# A minibinder at the surface of the toxin RelE

The starting design was a 90-residue minibinder that laid its first two helices and an N-terminal loop against the addiction module toxin RelE from an unclassified Methanosphaera. All structures here were computed, so every effect on binding should be read as a prediction rather than a measurement.

Target sequence, possibly one domain of the protein: MYRTTFKEGFLEDTKKIKDKKSQENLKKKIEEIATILEFSPNHFKPLKKPLQGYSRVHVNDSFVLIFRVYSDDKTVDFVKYAHHDEAY

Starting binder: QKIEGLSSKERKFIREVLELLGELQDKLSEKESAELFKLAVEFLKVAMAKGGPKKKSIQKILDKIKKFLKENKQEKFLKKLEKIEKKFNQ

The two are predicted to dock like this:
């Protein structure tokens, strides 16, 4: 499984999550992403401007997880968790 | 770090399937990409099961992925998946 790192802004985003189930789903999704990357570092398509070089995955119907893959270091850096209307 | 319970052949199979599904992401809507991600996760859980991948469980998840590819008119990706499957079964 890839090593996971978290930007300060991401940690602030997670503090806003009200319920335990949503926190557990986010943790599960992070682990799933990190495990997929172990086999397939290019699995997630990089976004275009303004988030060039980042990737996006839906956590649920309304929220997205923004991250960046550093395959040389086997690290995935999570930068944002936000409602898809506010993801930028 | 390493997936210790998997053979080289099994690791190559998992990588090839996941790489194929990753290539498809560019061609899908957000809703379709979310469904494909769920299939990729299910495949990985089955392929990494304790005691190694079970043939019936692998076939079931590959059939789900094949159905998804057919429903989304991805014939080229379907043929590629079938080639990967044949190589794994040799």
């Amino acid at each position: 499984m890839y090593r996971t790192t978290f930007k300060e802004g991401f940690l602030e985003d997670t503090k806003k999550i009200k319920d335990k189930k949503s926190q557990e789903n986010l943790k599960k999704k992070i682990e799933e992403i990190a495990t997929i990357l172990e086999f397939s570092p290019n699995h997630f398509k990089p976004l275009k401007k303004p988030l060039q070089g980042y990737s996006r995955v839906h956590v649920n119907d309304s929220f997205v997880l923004i991250f960046r893959v550093y395959s040389d270091d086997k690290t995935v850096d999570f930068v944002k968790y936000a409602h898809h209307d506010e993801a930028y | 770090q390493k997936i210790e319970g998997l053979s080289s052949k099994e690791r190559k199979f998992i990588r090839e399937v996941l790489e194929l599904l990753g290539e498809l992401q560019d061609k899908l809507s957000e809703k379709e990409s979310a469904e494909l991600f769920k299939l990729a996760v299910e495949f990985l859980k089955v392929a990494m099961a304790k005691g190694g991948p079970k043939k019936k469980s692998i076939q079931k998840i590959l059939d789900k992925i094949k159905k998804f590819l057919k429903e989304n008119k991805q014939e080229k990706f379907l043929k590629k998946l079938e080639k990967i499957e044949k190589k794994f079964n040799q």

The binder gathered I3 and L6 from its loop, I14, R15 and L18 from helix 1, and L44 and M48 from helix 2 around F39, an aromatic residue on a target helix. Binder F37 lay against target K29, I33, I36, F44 and V57. Among the polar contacts, binder D26 formed a salt bridge with target K45, while binder E30 paired with target R56 and hydrogen-bonded to target H58.

Each trial began from the best design so far, called the parent sequence. All mutations were in the binder.

## Helix 2 against the target helix

Trial 1 introduced L44N, and the variant was predicted to bind far more weakly. The leucine had rested on target T35, I36 and F39, whereas with asparagine the binder could not be placed reliably. A polar amide probably made a poor substitute on this largely nonpolar patch, and the mutation was dropped.

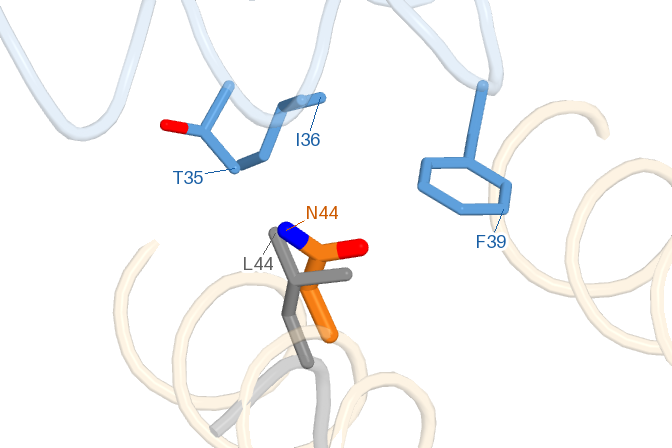
L44N beside target T35, I36 and F39, with the old side chain in gray, the new one in orange and target residues in blue. These views use one predicted model apiece and draw its polar contacts as dashes; the discussion ignores those that don't recur across predictions.

In trial 2, L44Y was also predicted to bind far more weakly. The leucine's fit against the target helix gave way to an uncertain docking arrangement. Tyrosine offers plenty of nonpolar surface, but its larger, rigid ring may have been hard to accommodate in this particular parent sequence. Leucine stayed.

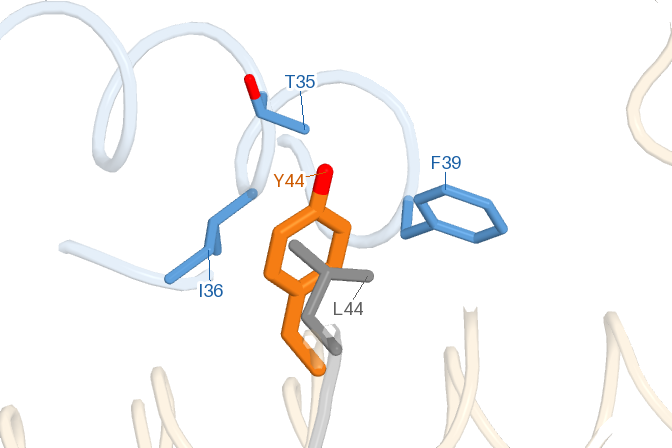
L44Y with target T35, I36 and F39.

With M48L, in trial 3, the design was predicted to bind more tightly. Methionine had reached from helix 2 to target T35 and F39, while leucine touched only F39. Added contact therefore did not explain the gain, although a less flexible side chain may have cost less to hold against the ring. This variant became the parent sequence.

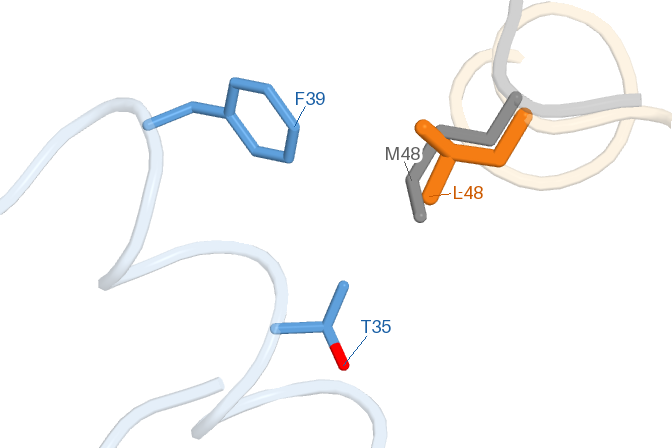
M48L with target T35 and F39.

## Around target F39 and the adjoining loop

Trial 4 combined I3F+L6Y+E30D and was predicted to bind more weakly. In the binder's loop, F3 still met target E38 and F39, but Y6 lost the leucine's steady contact with F39. On binder helix 2, the shorter D30 kept the salt bridge to target R56 and still lay against H58, though without the hydrogen bond. Either loss could have mattered, and the combination was set aside.

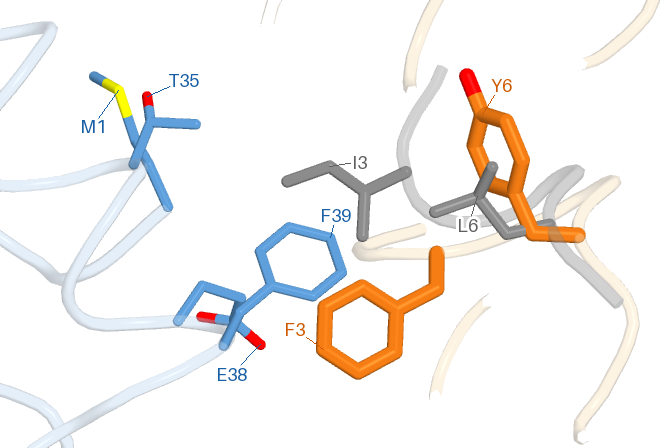
I3F and L6Y with target M1, T35, E38 and F39.

For R15A+E30Q+L44E, in trial 5, the prediction was far weaker binding. The modeled complex was too uncertain to reveal new contacts. In the parent sequence, R15 had grazed target F39, E30 had paired with target R56, and L44 had covered target T35, I36 and F39. Placing a carboxylate on that patch was plausibly costly, as was removing the charge at binder position 30, but the effects could not be separated.

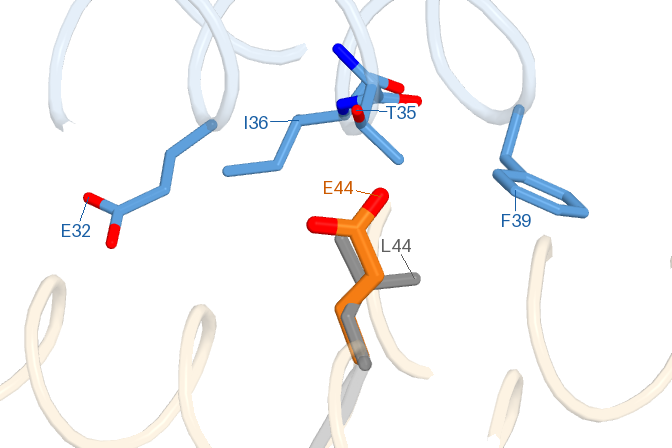
L44E overlaid on the parent's pose, with target E32, T35, I36 and F39.

Trial 6 made R15W+E23L in helix 1, and the result was predicted to bind much more weakly. Binder W15 settled against target S40, where arginine had only brushed F39. Binder L23 just reached target K45, whereas glutamate had had no steady partner. Elsewhere, binder E19 gained a hydrogen bond to target S40, and binder F37 lost contact with target V57. The new contacts may have come at the price of a poorer seat for helix 2, and neither mutation was kept.

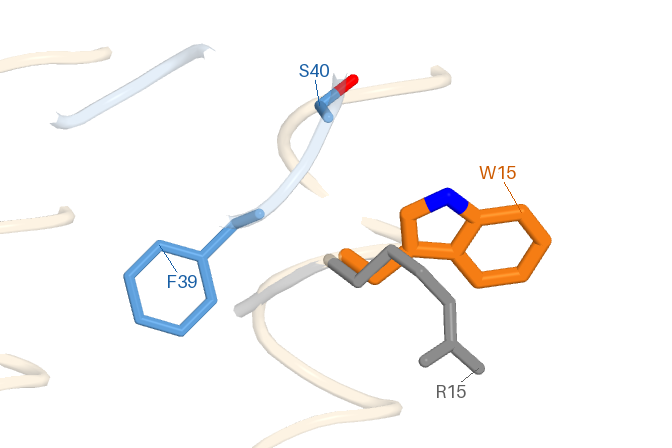
R15W with target F39 and S40.

R15P alone, in trial 7, was predicted to bind far more weakly too. Arginine's contact with target F39 had been slight, yet the proline variant had no dependable placement. Proline lacks the backbone NH used in helical hydrogen bonds, so it probably disturbed helix 1 and the neighboring side chains that faced the target.

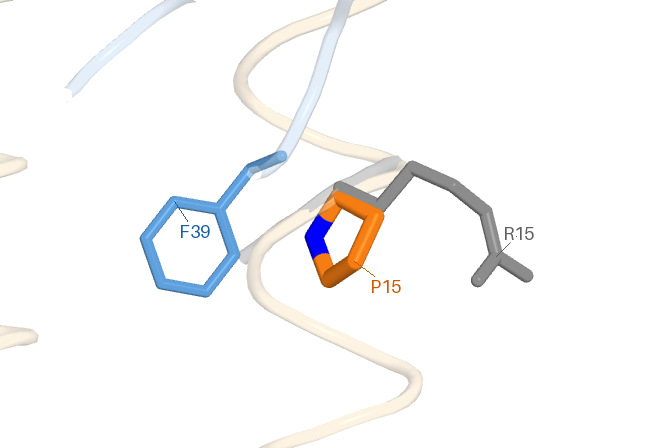
R15P overlaid on the parent's pose, with target F39.

Trial 8, I3Y+E30G+L48F, gave a design predicted to bind much more weakly. Binder I3 and L48 had both met target F39, and binder E30 had engaged target R56 and H58. Where their replacements sat remained unresolved. The larger rings might have crowded F39, while glycine removed a charged side chain and may have loosened helix 2. The parent sequence was retained.

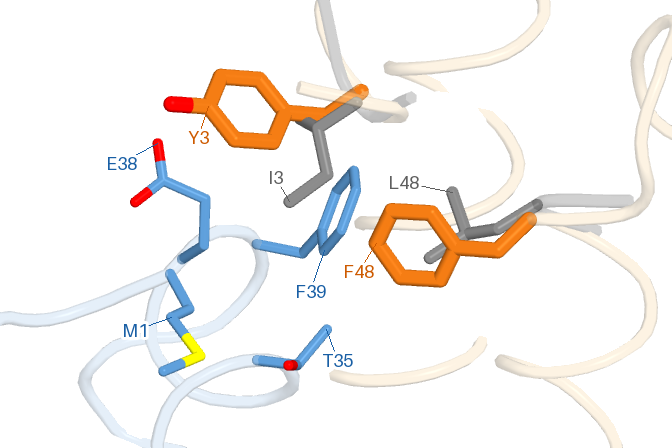
I3Y and L48F overlaid on the parent's pose, with target M1, T35, E38 and F39.

After I3V, in trial 9, the binder was predicted to bind more weakly. Isoleucine had spanned target E38 and F39, but valine, one carbon smaller, reached only F39. The hydrogen bond from binder E30 to target H58 also disappeared. This suggested that even a small trim in the loop could alter the fit elsewhere, and isoleucine stayed.

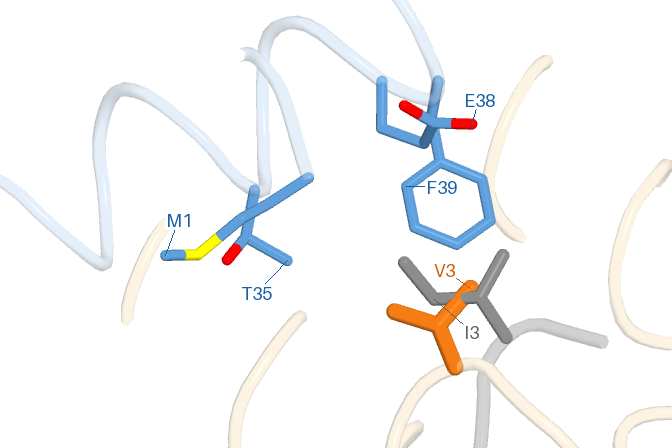
I3V with target M1, T35, E38 and F39.

Trial 10 paired R11I+G22N, with far weaker binding predicted. On binder helix 1, R11 had skimmed target E38 and F39, and G22 had lain just within reach of target H43. No trustworthy arrangement emerged for the variant. Glycine may have left room for the target loop that asparagine would fill, although the loss of arginine could also have contributed.

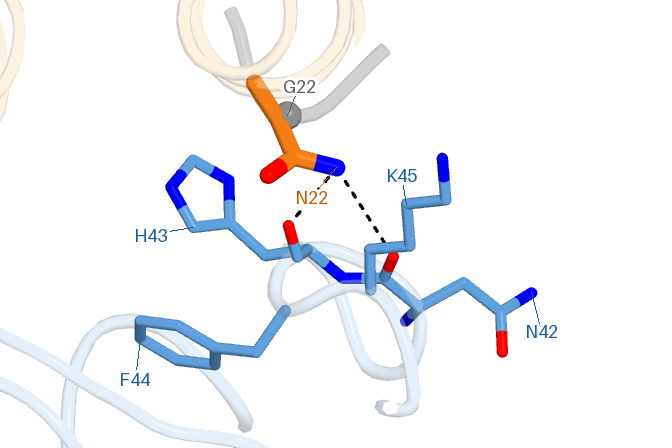
G22N with target N42, H43, F44 and K45.

The E19R+L44N variant of trial 11 was predicted to bind far more weakly. Binder E19 had lightly touched target F39 and S40, and binder L44 had lain on the target helix, but the new side chains could not be located with confidence. Because L44N alone had been so damaging, it was probably sufficient here, and little could be learned about E19R.

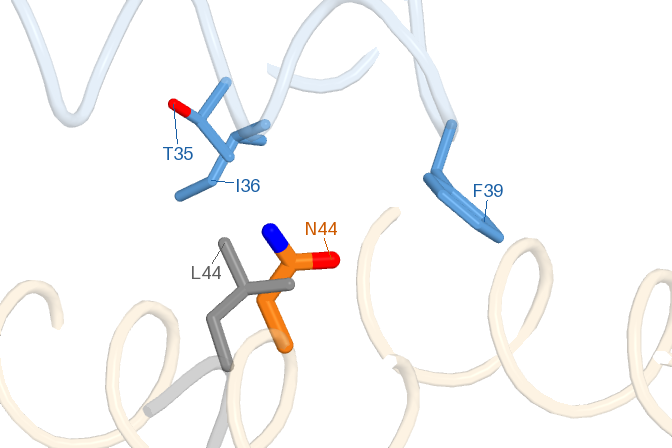
L44N with target T35, I36 and F39.

Trial 12 tested E19H, which was predicted to bind more weakly and was not kept. Histidine retained a faint contact with target S40 but lost the one with F39. Such marginal contacts did not settle the cause, though removing the negative charge may have played a part.

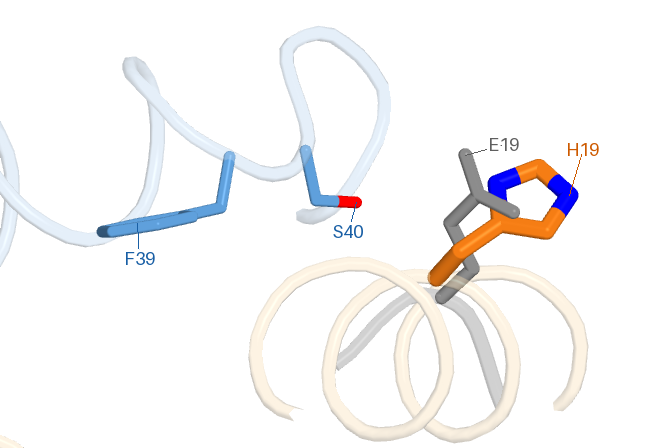
E19H with target F39 and S40.

## The target strand around H58

In trial 13, Q25D+E30D+A34M was predicted to bind more tightly. On binder helix 2, alanine had scarcely reached target H58, whereas M34 lay against both H58 and N60. Binder D30 kept its contact and hydrogen bond with target H58 but lost the salt bridge to R56. On helix 1, D25 gave up glutamine's slight contact with target H43. Binder F37 also gained contact with target E32.

Methionine's long, flexible side chain plausibly filled space beside the strand, but no variant isolated it. E30D had also appeared in the unfavorable combination of trial 4, so its own contribution remained unclear. All three mutations entered the parent sequence.

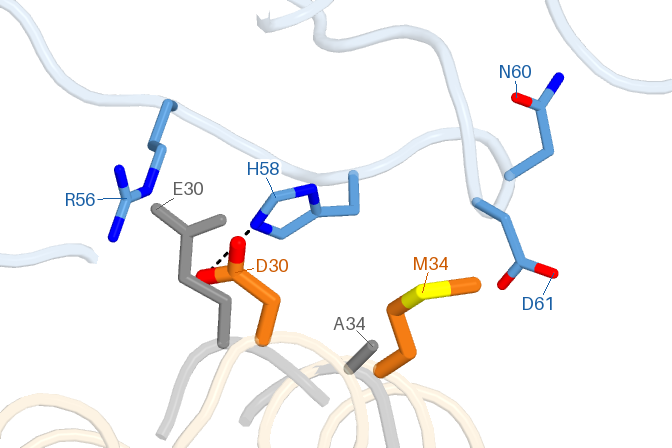
E30D and A34M with target R56, H58, N60 and D61.

## The surface around target I36 and S40

L18M, in trial 14, left the design predicted to bind more weakly. Leucine on helix 1 had nestled against target I36, F39 and S40, while methionine kept only I36. The backbone hydrogen bond to target H43 survived, which pointed to side-chain shape as the likely cause. The branched leucine seemed to fill this space better and was retained.

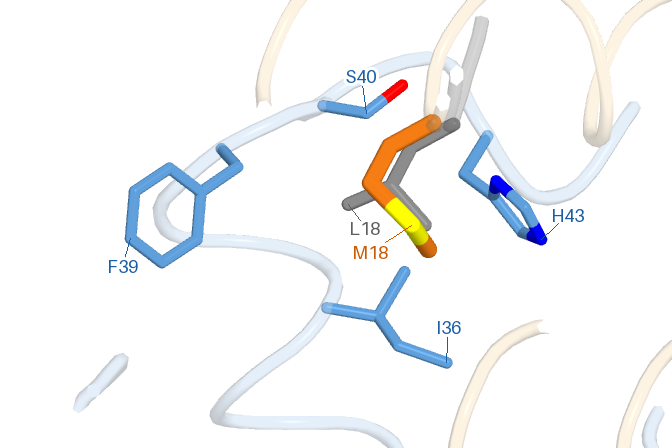
L18M with target I36, F39, S40 and H43.

Trial 15 returned to L44Y, and predicted binding was essentially unchanged. Tyrosine kept target T35 and I36 and exchanged F39 for E32. Binder K45 gained a salt bridge to target E32, while binder L18 lost contact with target I36, so gains and losses may have balanced. The parent sequence kept leucine.

The same mutation had been very costly in trial 2. Since then the binder had acquired Q25D+E30D+A34M and, one helical turn from position 44, M48L. Some of these changes apparently let it accommodate the ring, an example of a mutation's effect depending on the sequence around it.

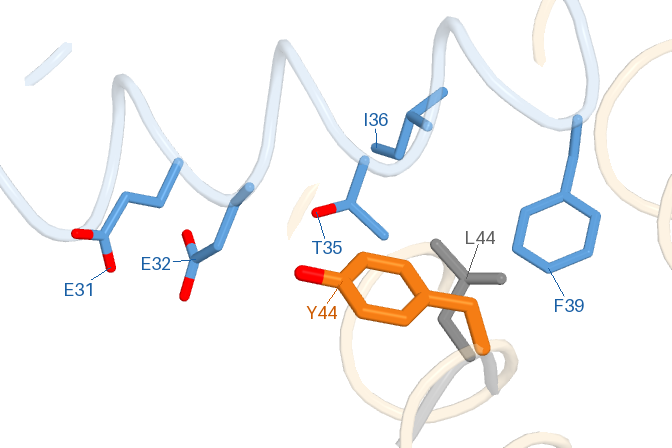
L44Y with target E31, E32, T35, I36 and F39.

Trial 16 introduced E19D+K70R, and the variant was predicted to bind more tightly. Glutamate had only grazed target S40, but binder D19 formed a hydrogen bond to it, although binder L18 lost contact with target F39. Position 70, on binder helix 3, had no steady target partner before or after. The shorter carboxylate may have been better placed for the serine, but an indirect effect of R70 could not be excluded. Both mutations were carried forward.

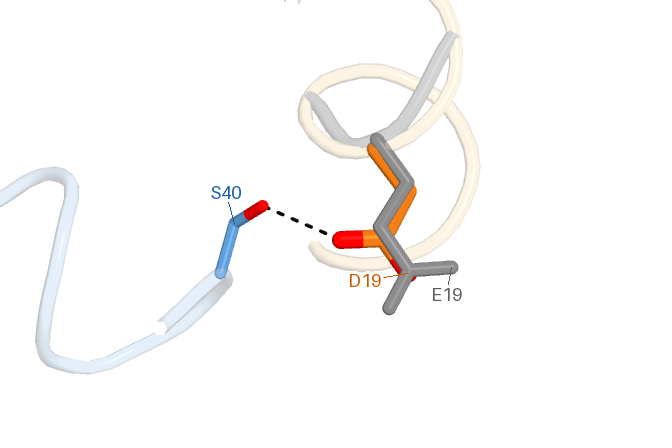
E19D with target S40.

With D19T+D26A+F37A, in trial 17, the design was predicted to bind far more weakly, and no convincing bound arrangement remained. Binder D19 had hydrogen-bonded to target S40, binder D26 had lain against target K45, and binder F37 had bridged the target's helix, loop and strand. Removing that ring probably left a large gap, though the loss of both carboxylates could have shared the blame.

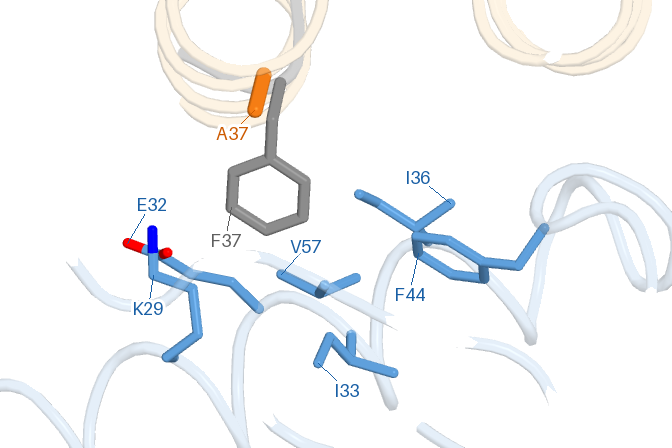
F37A overlaid on the parent's pose, with target K29, E32, I33, I36, F44 and V57.

## The interface as a whole

The best design came from trial 16. It carried E19D+Q25D+E30D+A34M+M48L+K70R and was predicted to bind far more tightly than the start, with a confidently modeled interface.

Final binder: QKIEGLSSKERKFIREVLDLLGELDDKLSDKESMELFKLAVEFLKVALAKGGPKKKSIQKILDKIKKFLRENKQEKFLKKLEKIEKKFNQ

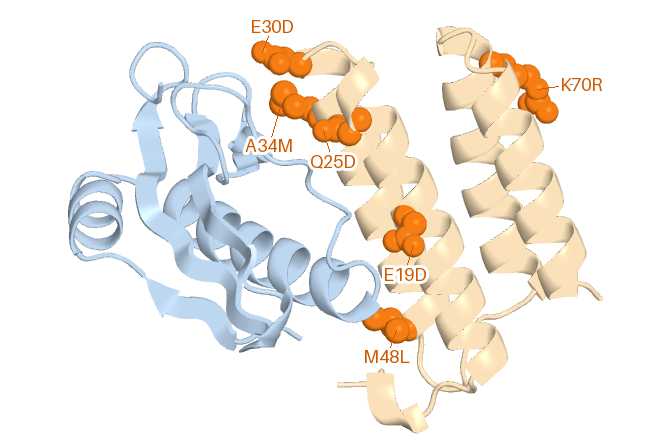
The final complex, with the target in pale blue, the binder in pale orange and side chains that differ from the start as orange spheres.

The predictions favored a nonpolar cradle for target I36 and F39, built from binder I3, L6, I14, L18, L44 and L48, with the ring of binder F37 reaching across to target F44 and V57. Shape mattered: leucine was preferred to methionine at binder positions 18 and 48, and isoleucine to valine at position 3. Around this core, the favored combinations supplied a short hydrogen-bond acceptor at 19 for target S40, an acidic residue at 30 beside target H58, and a long nonpolar side chain at 34 against target H58 and N60.

The predictions disfavored asparagine at binder position 44 and proline at 15, and tolerated tyrosine at 44 in only one of the two backgrounds tried. They also went against combinations that put a charge at 44, added aromatic bulk around target F39, replaced binder G22 or removed the ring of binder F37.